# A nanobody against a PTS glucitol/sorbitol transporter subunit IIA

Our starting design is a 125-residue nanobody that sits with all three CDR loops against subunit IIA of a PTS glucitol/sorbitol transporter from an unclassified Ligilactobacillus. Every structure and binding effect we discuss is predicted from modelled interfaces, and none is measured.

The target, possibly one domain of the protein: MKAVVKEIGSDALQQGDPFLVLFEEDAAPMLRQVAVLQQFIDRTPVTLQAGKQIMIGDQEYTITFIGPVANENLITIGHTVLVFDDVPAEPRHNGIYLTPKRIPRIEPGMTITYGEE

The starting nanobody: EVQLVESGGGLVEAGGSLRLSCVASGLNDNTETLAWFRQVPGQEREFVSHIRIRSGSTYYADSVKGRFTISRDNAKNAMYLQMNELKPDDTAVYYCAANTVDLISYGHFRIYWFWGQGTQVTVSS

Computed backbone of the complex, before any changes:
């Protein structure tokens, strides 16, 4: 499952936030403003789980925890929240928690690959 | 409020075709996707196909790809599922669905699915 970053909303990369919000490129205007906008070039379904990888350009991340609705939201509506932080006591239901805790460099034209090992 | 009404279900022989219709009302600016799901009694709903509201981009489950076509008529607020080369395994209640996404606060979203009452499709061998 692979997407290309098409646009970055004006509020999407707020300083200090340990997470990124993703939506599909054609999302509603309010969502576009707060999100990294992606266009899927390969929508072959994957089942994301702890131990699987997400690639953002050449930046490798390993899934430490995945919320119970995160796979479905990503597959059906192209939405996810990538969290670059420790898993809290009450994790986001649609969050994908990743290690390392480094917020990625992200820019238009980069590829996001979901589920690469 | 989003309301969805399916029609076009029925009994058809294997290899036959049906066209399902969904009339949607109350769609708003927060609607992202219209979709078809199906359900066999005692099983979870299965995704069939979706169409993105703004771009018109479509996606199909592997089990129906090449046989089913989703389309939309914006003038009638209608969505269709053309089902060709039907198989007994396609027997199910088919649901029209609409997805809306509300921004609650930065990083927090509420995702709603609205469902029709369903239409029965039965494929005999």
């Amino acid at each position: 499952m692979k997407a290309v970053v098409k646009e970055i909303g004006s509020d999407a990369l707020q300083q200090g936030d340990p997470f990124l919000v993703l939506f599909e490129e054609d999302a509603a205007p309010m969502l576009r403003q707060v999100a990294v906008l992606q266009q899927f070039i390969d929508r072959t379904p994957v089942t994301l789980q702890a131990g699987k990888q997400i690639m953002i350009g050449d930046q490798e991340y390993t899934i430490t925890f995945i919320g119970p609705v995160a796979n479905e939201n990503l597959i059906t509506i192209g939405h996810t929240v990538l969290v670059f932080d420790d898993v809290p006591a009450e994790p986001r239901h649609n969050g994908i928690y990743l290690t390392p805790k480094r917020i990625p460099r992200i820019e238009p034209g980069m590829t996001i690959t979901y589920g690469e090992e | 409020e989003v309301q969805l009404v399916e029609s076009g279900g029925g009994l058809v022989e294997a290899g036959g075709s049906l066209r399902l219709s969904c009339v949607a009302s109350g769609l708003n600016d927060n609607t992202e996707t219209l979709a078809w799901f199906r359900q066999v009694p005692g099983q979870e709903r299965e995704f069939v196909s979706h169409i993105r509201i703004r771009s018109g981009s479509t996606y199909y489950a592997d089990s129906v790809k090449g046989r089913f076509t989703i389309s939309r008529d914006n003038a009638k607020n209608a969505m269709y599922l053309q089902m060709n080369e039907l198989k007994p395994d396609d027997t199910a209640v088919y649901y029209c669905a609409a997805n809306t996404v509300d921004l609650i606060s930065y990083g927090h979203f509420r995702i709603y699915w609205f469902w029709g009452q369903g239409t029965q499709v039965t494929v005999s061998s």

Numbering is sequential along each chain, not by an antibody scheme. CDR3 lies across a largely hydrophobic surface formed by the target's strand residues F19, V21 and F23 and helical residues L31, V34 and I77. CDR2 gathers around the target's D26, and CDR1 meets the residues just beyond it. We compare each mutant with the template, meaning the best design so far.

## F109→P

We begin with F109→P in CDR3. The phenylalanine rests against the target's V21, F23, L31, V34 and H79.

The substitution is predicted to destabilize the complex, so we leave it behind. Proline adds a backbone hydrogen bond to the target's N94 but no longer reaches L31 or V34. Its small ring probably leaves part of this hydrophobic surface uncovered.

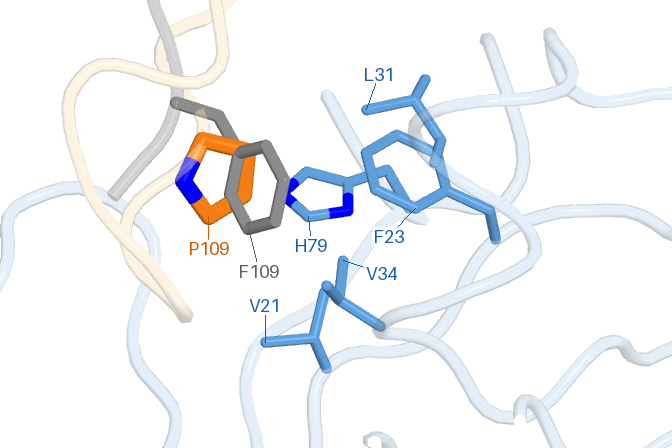
F109→P beside the target's V21, F23, L31, V34 and H79, with the old side chain gray, the new one orange and the target's residues blue. Each close-up shows one of several predicted models, with close polar atoms joined by dashes; only those that persist from model to model count as bonds in the text.

## G107→D

Nearby, G107→D gives a side chain to a residue whose only contact is a backbone hydrogen bond to the target's R92.

Predicted binding is improved, and this mutant becomes the template. Aspartate keeps that bond, forms a salt bridge with R92 and touches the target's F19. Pairing an acid with an arginine already within reach is the likely benefit.

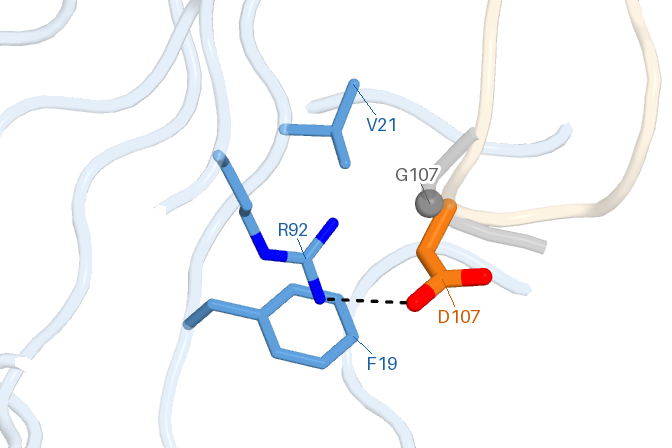
G107→D with the target's F19, V21 and R92.

## Y59→H and I111→Y

Now take Y59→H and I111→Y together. In CDR2, Y59 leans on the target's R43, while in CDR3, I111 touches its I77 and H79.

Computed binding goes down sharply, and we keep neither. The mutant cannot be placed reliably on the target. Tyrosine may be too bulky at 111, or histidine too short at 59, but we cannot separate the two.

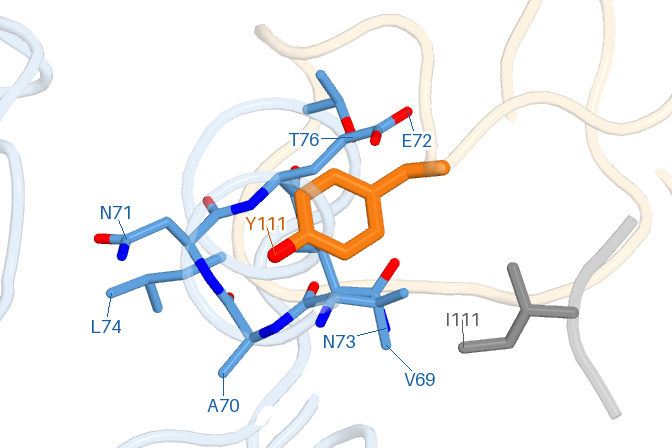
I111→Y, laid onto the template's pose, near target residues including N73, L74 and T76.

## H50→R and F109→N

This mutant combines H50→R with F109→N. H50, in CDR2, touches the target's T76 and hydrogen-bonds to its backbone, and F109 covers the patch around V21 and F23.

The pair is predicted to be very harmful and is dropped. No trustworthy pose emerges. A small polar amide seems a poor match for that patch, though the long, charged arginine could also be responsible.

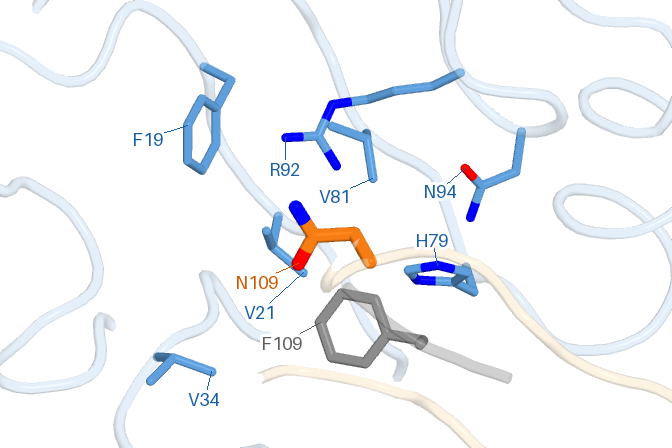
F109→N among target residues including V21, V34 and H79.

## R54→V

Consider R54→V in CDR2. The arginine hydrogen-bonds to the backbone of the target's D26 and lies along A27 and A28.

Predicted binding is greatly reduced, and arginine stays. Valine only grazes D26 and A28. A short, uncharged side chain that cannot donate a hydrogen bond presumably offers this acidic loop little.

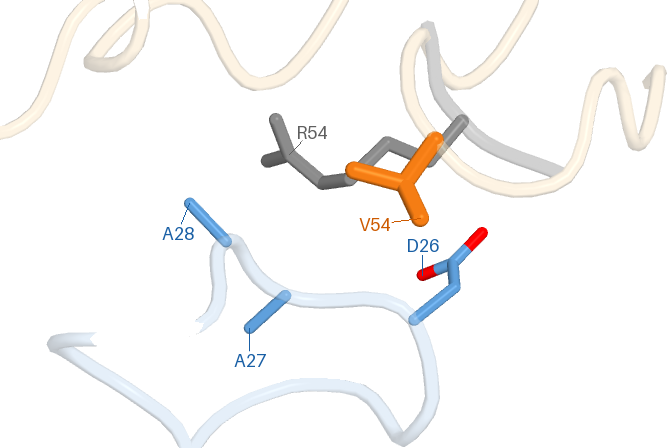
R54→V beside the target's D26, A27 and A28.

## N99→V

With N99→V we return to CDR3, where the asparagine sits against the target's I77.

The substitution is predicted to stabilize the complex and joins D107 in the template. Valine touches the same isoleucine, and a hydrocarbon probably suits it better than an amide does. Neighbours shift too: the nanobody's T33 gains a hydrogen bond to the backbone of the target's T76, while H50 loses its own.

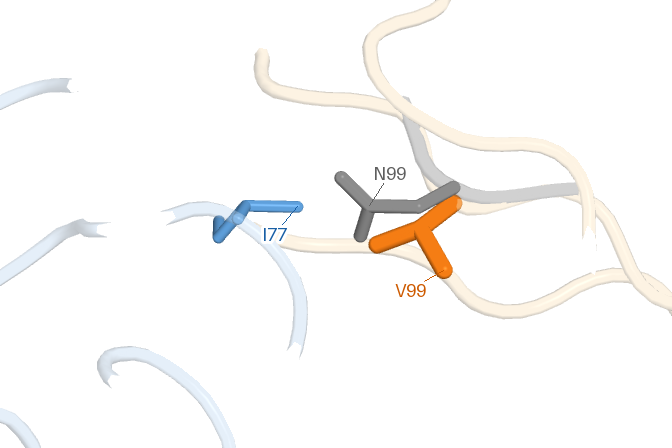
N99→V next to the target's I77.

## T33→L and Y106→Q

Here we have T33→L in CDR1 and Y106→Q in CDR3. T33 makes the bond to T76 that we just saw. Y106 touches the target's Q14, D17, F19 and V34 and hydrogen-bonds to D17.

Computed binding goes up, and we carry both forward. Leucine trades the hydrogen bond for contact with I77. Glutamine lets go of F19, keeps the D17 bond and adds one to the backbone of the target's D11. The nanobody's R52 also gains a bond to the I77 backbone. Each substitution plausibly suits its surroundings, one nonpolar and one polar, but neither can claim the credit alone.

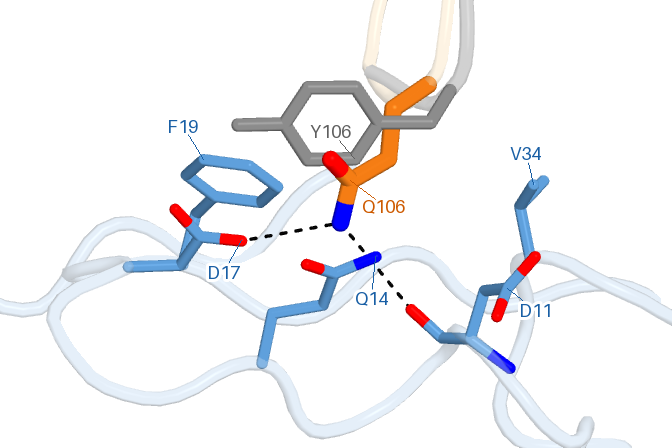
Y106→Q with the target's D11, Q14, D17, F19 and V34.

## R54→A

What about R54→A? In this template, the arginine touches the target's D26 and A28 and still bonds to the D26 backbone.

Alanine is predicted to destabilize the complex severely, so the template stands. It touches D26 but loses both the hydrogen bond and A28. As with valine, missing reach and charge are the likely cause.

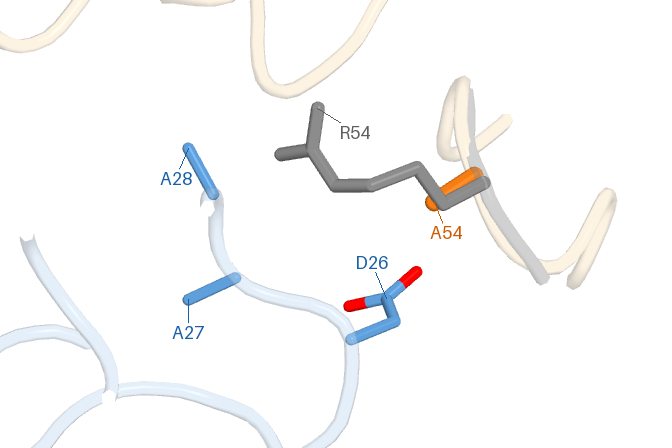
R54→A near the target's D26, A27 and A28.

## L33→F

L33→F puts an aromatic ring where leucine meets the target's I77.

Computed binding falls steeply, and we keep leucine. Phenylalanine touches both T76 and I77, while the nanobody's Q106 loses its hydrogen bond to D17. The local contacts do not explain so large a drop, though the rigid ring may nudge the nanobody out of position.

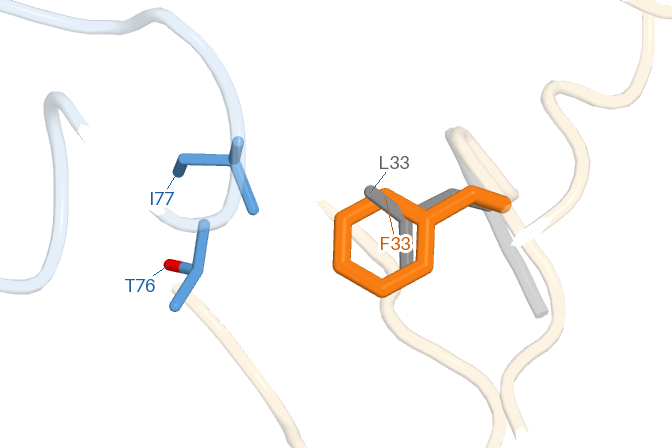
L33→F against the target's T76 and I77.

## D29→K and E32→F

Both D29→K and E32→F fall in CDR1. D29 only brushes the target's A28. E32 hydrogen-bonds to the A28 backbone and sits close to the similarly charged D26.

Together they are predicted to be strongly harmful, and both are discarded. The model settles on no dependable pose. Removing repulsion sounds attractive, but phenylalanine also gives up the side chain's hydrogen bond and adds bulk. We cannot tell which substitution is at fault.

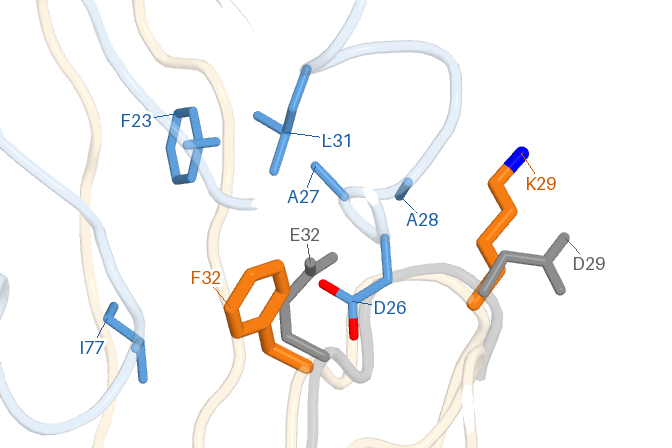
D29→K and E32→F near target residues including D26, A28 and L31.

## R54→Q

R54→Q offers a fairly long, neutral, polar side chain in place of the arginine that bonds to the target's D26 backbone and touches A28.

Predicted binding is again much reduced, and the mutant is set aside. Glutamine still touches D26 and A28, but the hydrogen bond disappears, as does the backbone bond from the nanobody's S55 to D26. Contact alone seems insufficient here.

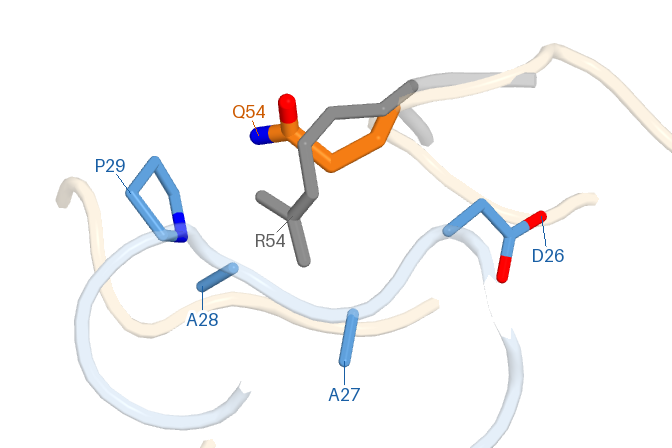
R54→Q alongside the target's D26, A27, A28 and P29.

## Q106→K

Next comes Q106→K. The glutamine hydrogen-bonds to the target's D17 and the backbone of D11, and touches Q14 and V34.

Predicted binding is essentially unchanged, so the template keeps glutamine. Lysine preserves the D11 bond, forms a salt bridge with D17 and reaches F19. The cost of stripping water from the charges may offset what the bridge offers.

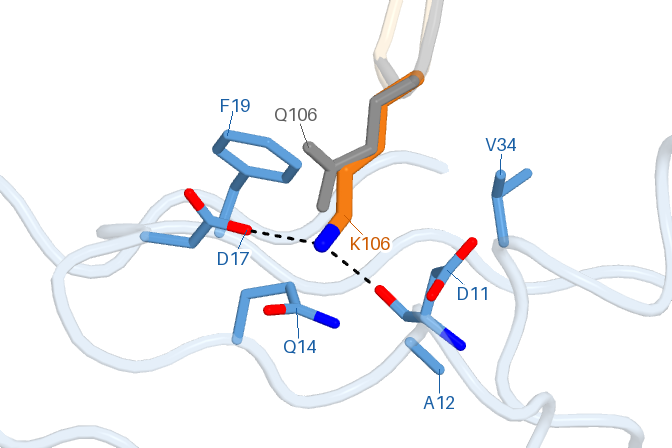
Q106→K with the target's D11, A12, Q14, D17, F19 and V34.

## F109→P in the current template

We meet F109→P again, now alongside L33, V99, Q106 and D107. The phenylalanine still spans the target's V21, F23, L31, V34 and H79.

This time it is predicted to destabilize the complex drastically, and F109 stays. No credible pose remains. The gains elsewhere apparently cannot replace the aromatic ring, and proline may also distort the loop.

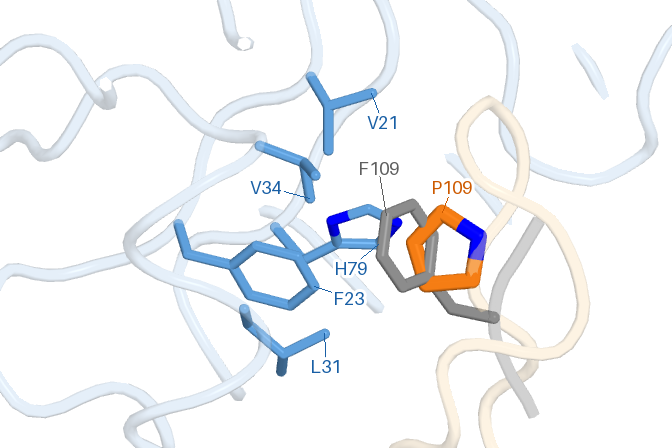
F109→P among the target's V21, F23, L31, V34 and H79.

## R54→N and D107→W

This mutant pairs R54→N with D107→W. R54 holds the target's D26 backbone, while D107 touches F19 and engages R92 through a salt bridge and a backbone hydrogen bond.

Computed binding goes far down, and neither is retained. Asparagine keeps a bond to the D26 backbone but loses A28. Tryptophan touches the target's F19, V81 and R92 but forfeits the bridge and the backbone bond. Each removes a charge facing an opposite one, so either or both could be responsible.

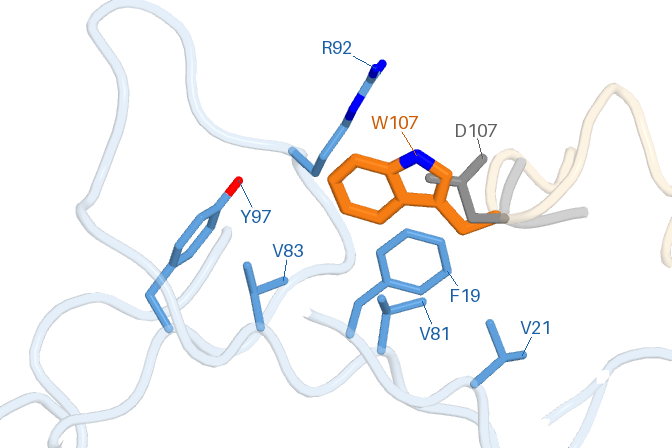
D107→W near target residues including F19, V81 and R92.

## R54→W

R54→W asks whether a large aromatic can stand in for the arginine along the target's D26 and A28.

It is predicted to be highly harmful, and the template is kept. Tryptophan lies against A28 and P29 and abandons D26. The nanobody's S55 loses its backbone bond to D26, and R52 its bond to I77. Bulk is apparently no substitute for a positively charged hydrogen-bond donor.

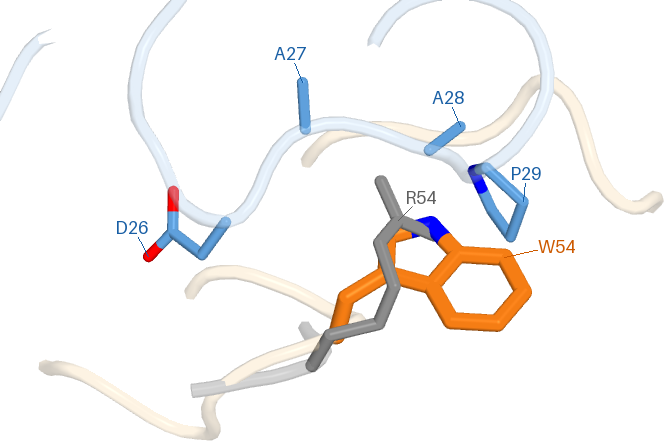
R54→W beside the target's D26, A27, A28 and P29.

## R52→T

R52→T changes the neighbouring CDR2 arginine, which forms salt bridges with the target's E24 and D26 and hydrogen-bonds to the I77 backbone.

Predicted binding is heavily reduced, so R52 remains. Threonine merely touches D26. The nanobody's R54 picks up a salt bridge with D26, but that does not compensate, probably because R52 ties the acidic residues and the I77 helix to the nanobody at once.

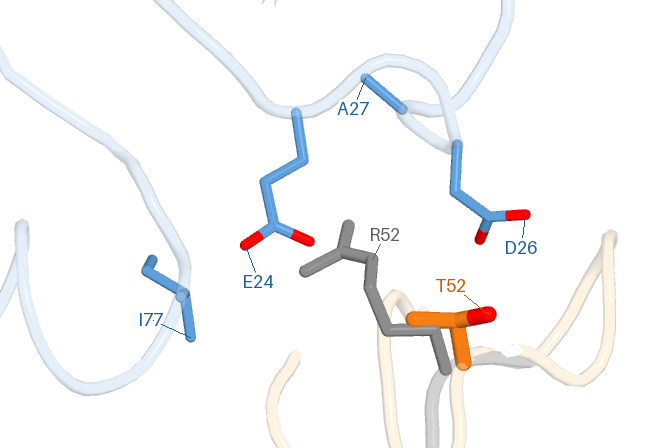
R52→T with the target's E24, D26, A27 and I77.

## What this target wants

The best design carries T33→L, N99→V, Y106→Q and G107→D. Its modelled interface is confident, and its predicted binding is greatly improved over the start.

The final nanobody: EVQLVESGGGLVEAGGSLRLSCVASGLNDNTELLAWFRQVPGQEREFVSHIRIRSGSTYYADSVKGRFTISRDNAKNAMYLQMNELKPDDTAVYYCAAVTVDLISQDHFRIYWFWGQGTQVTVSS

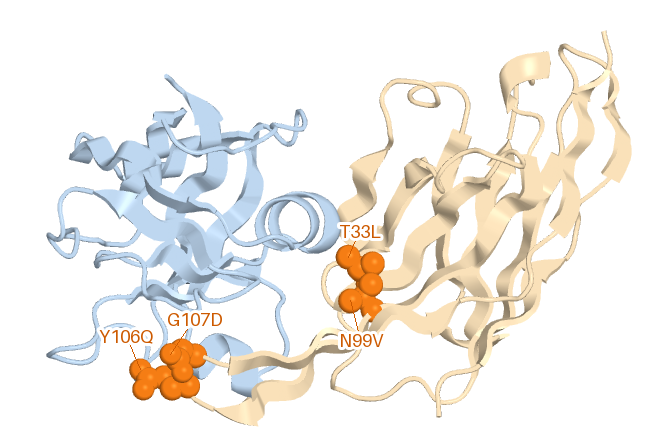
The whole final complex, with the target pale blue, the nanobody pale orange and the side chains that differ from the start as orange spheres.

The predictions favor arginines at nanobody positions 52 and 54, facing the target's acidic E24 and D26. At 54, small, polar and aromatic replacements all fare badly. They favor phenylalanine at 109 over the hydrophobic patch of V21, F23, L31 and V34, and modest aliphatic side chains around I77: valine at 99 and leucine at 33, although leucine's benefit is never isolated. Toward the edge, they favor aspartate at 107 opposite R92, and a long hydrogen-bond donor at 106 near D11 and D17, where glutamine and lysine do about equally well.

The predictions argue against removing either arginine, putting proline at 109 or enlarging 33 to phenylalanine. Nanobody positions 29, 32, 50, 59 and 111 change only within unfavorable pairs, so their individual needs remain open.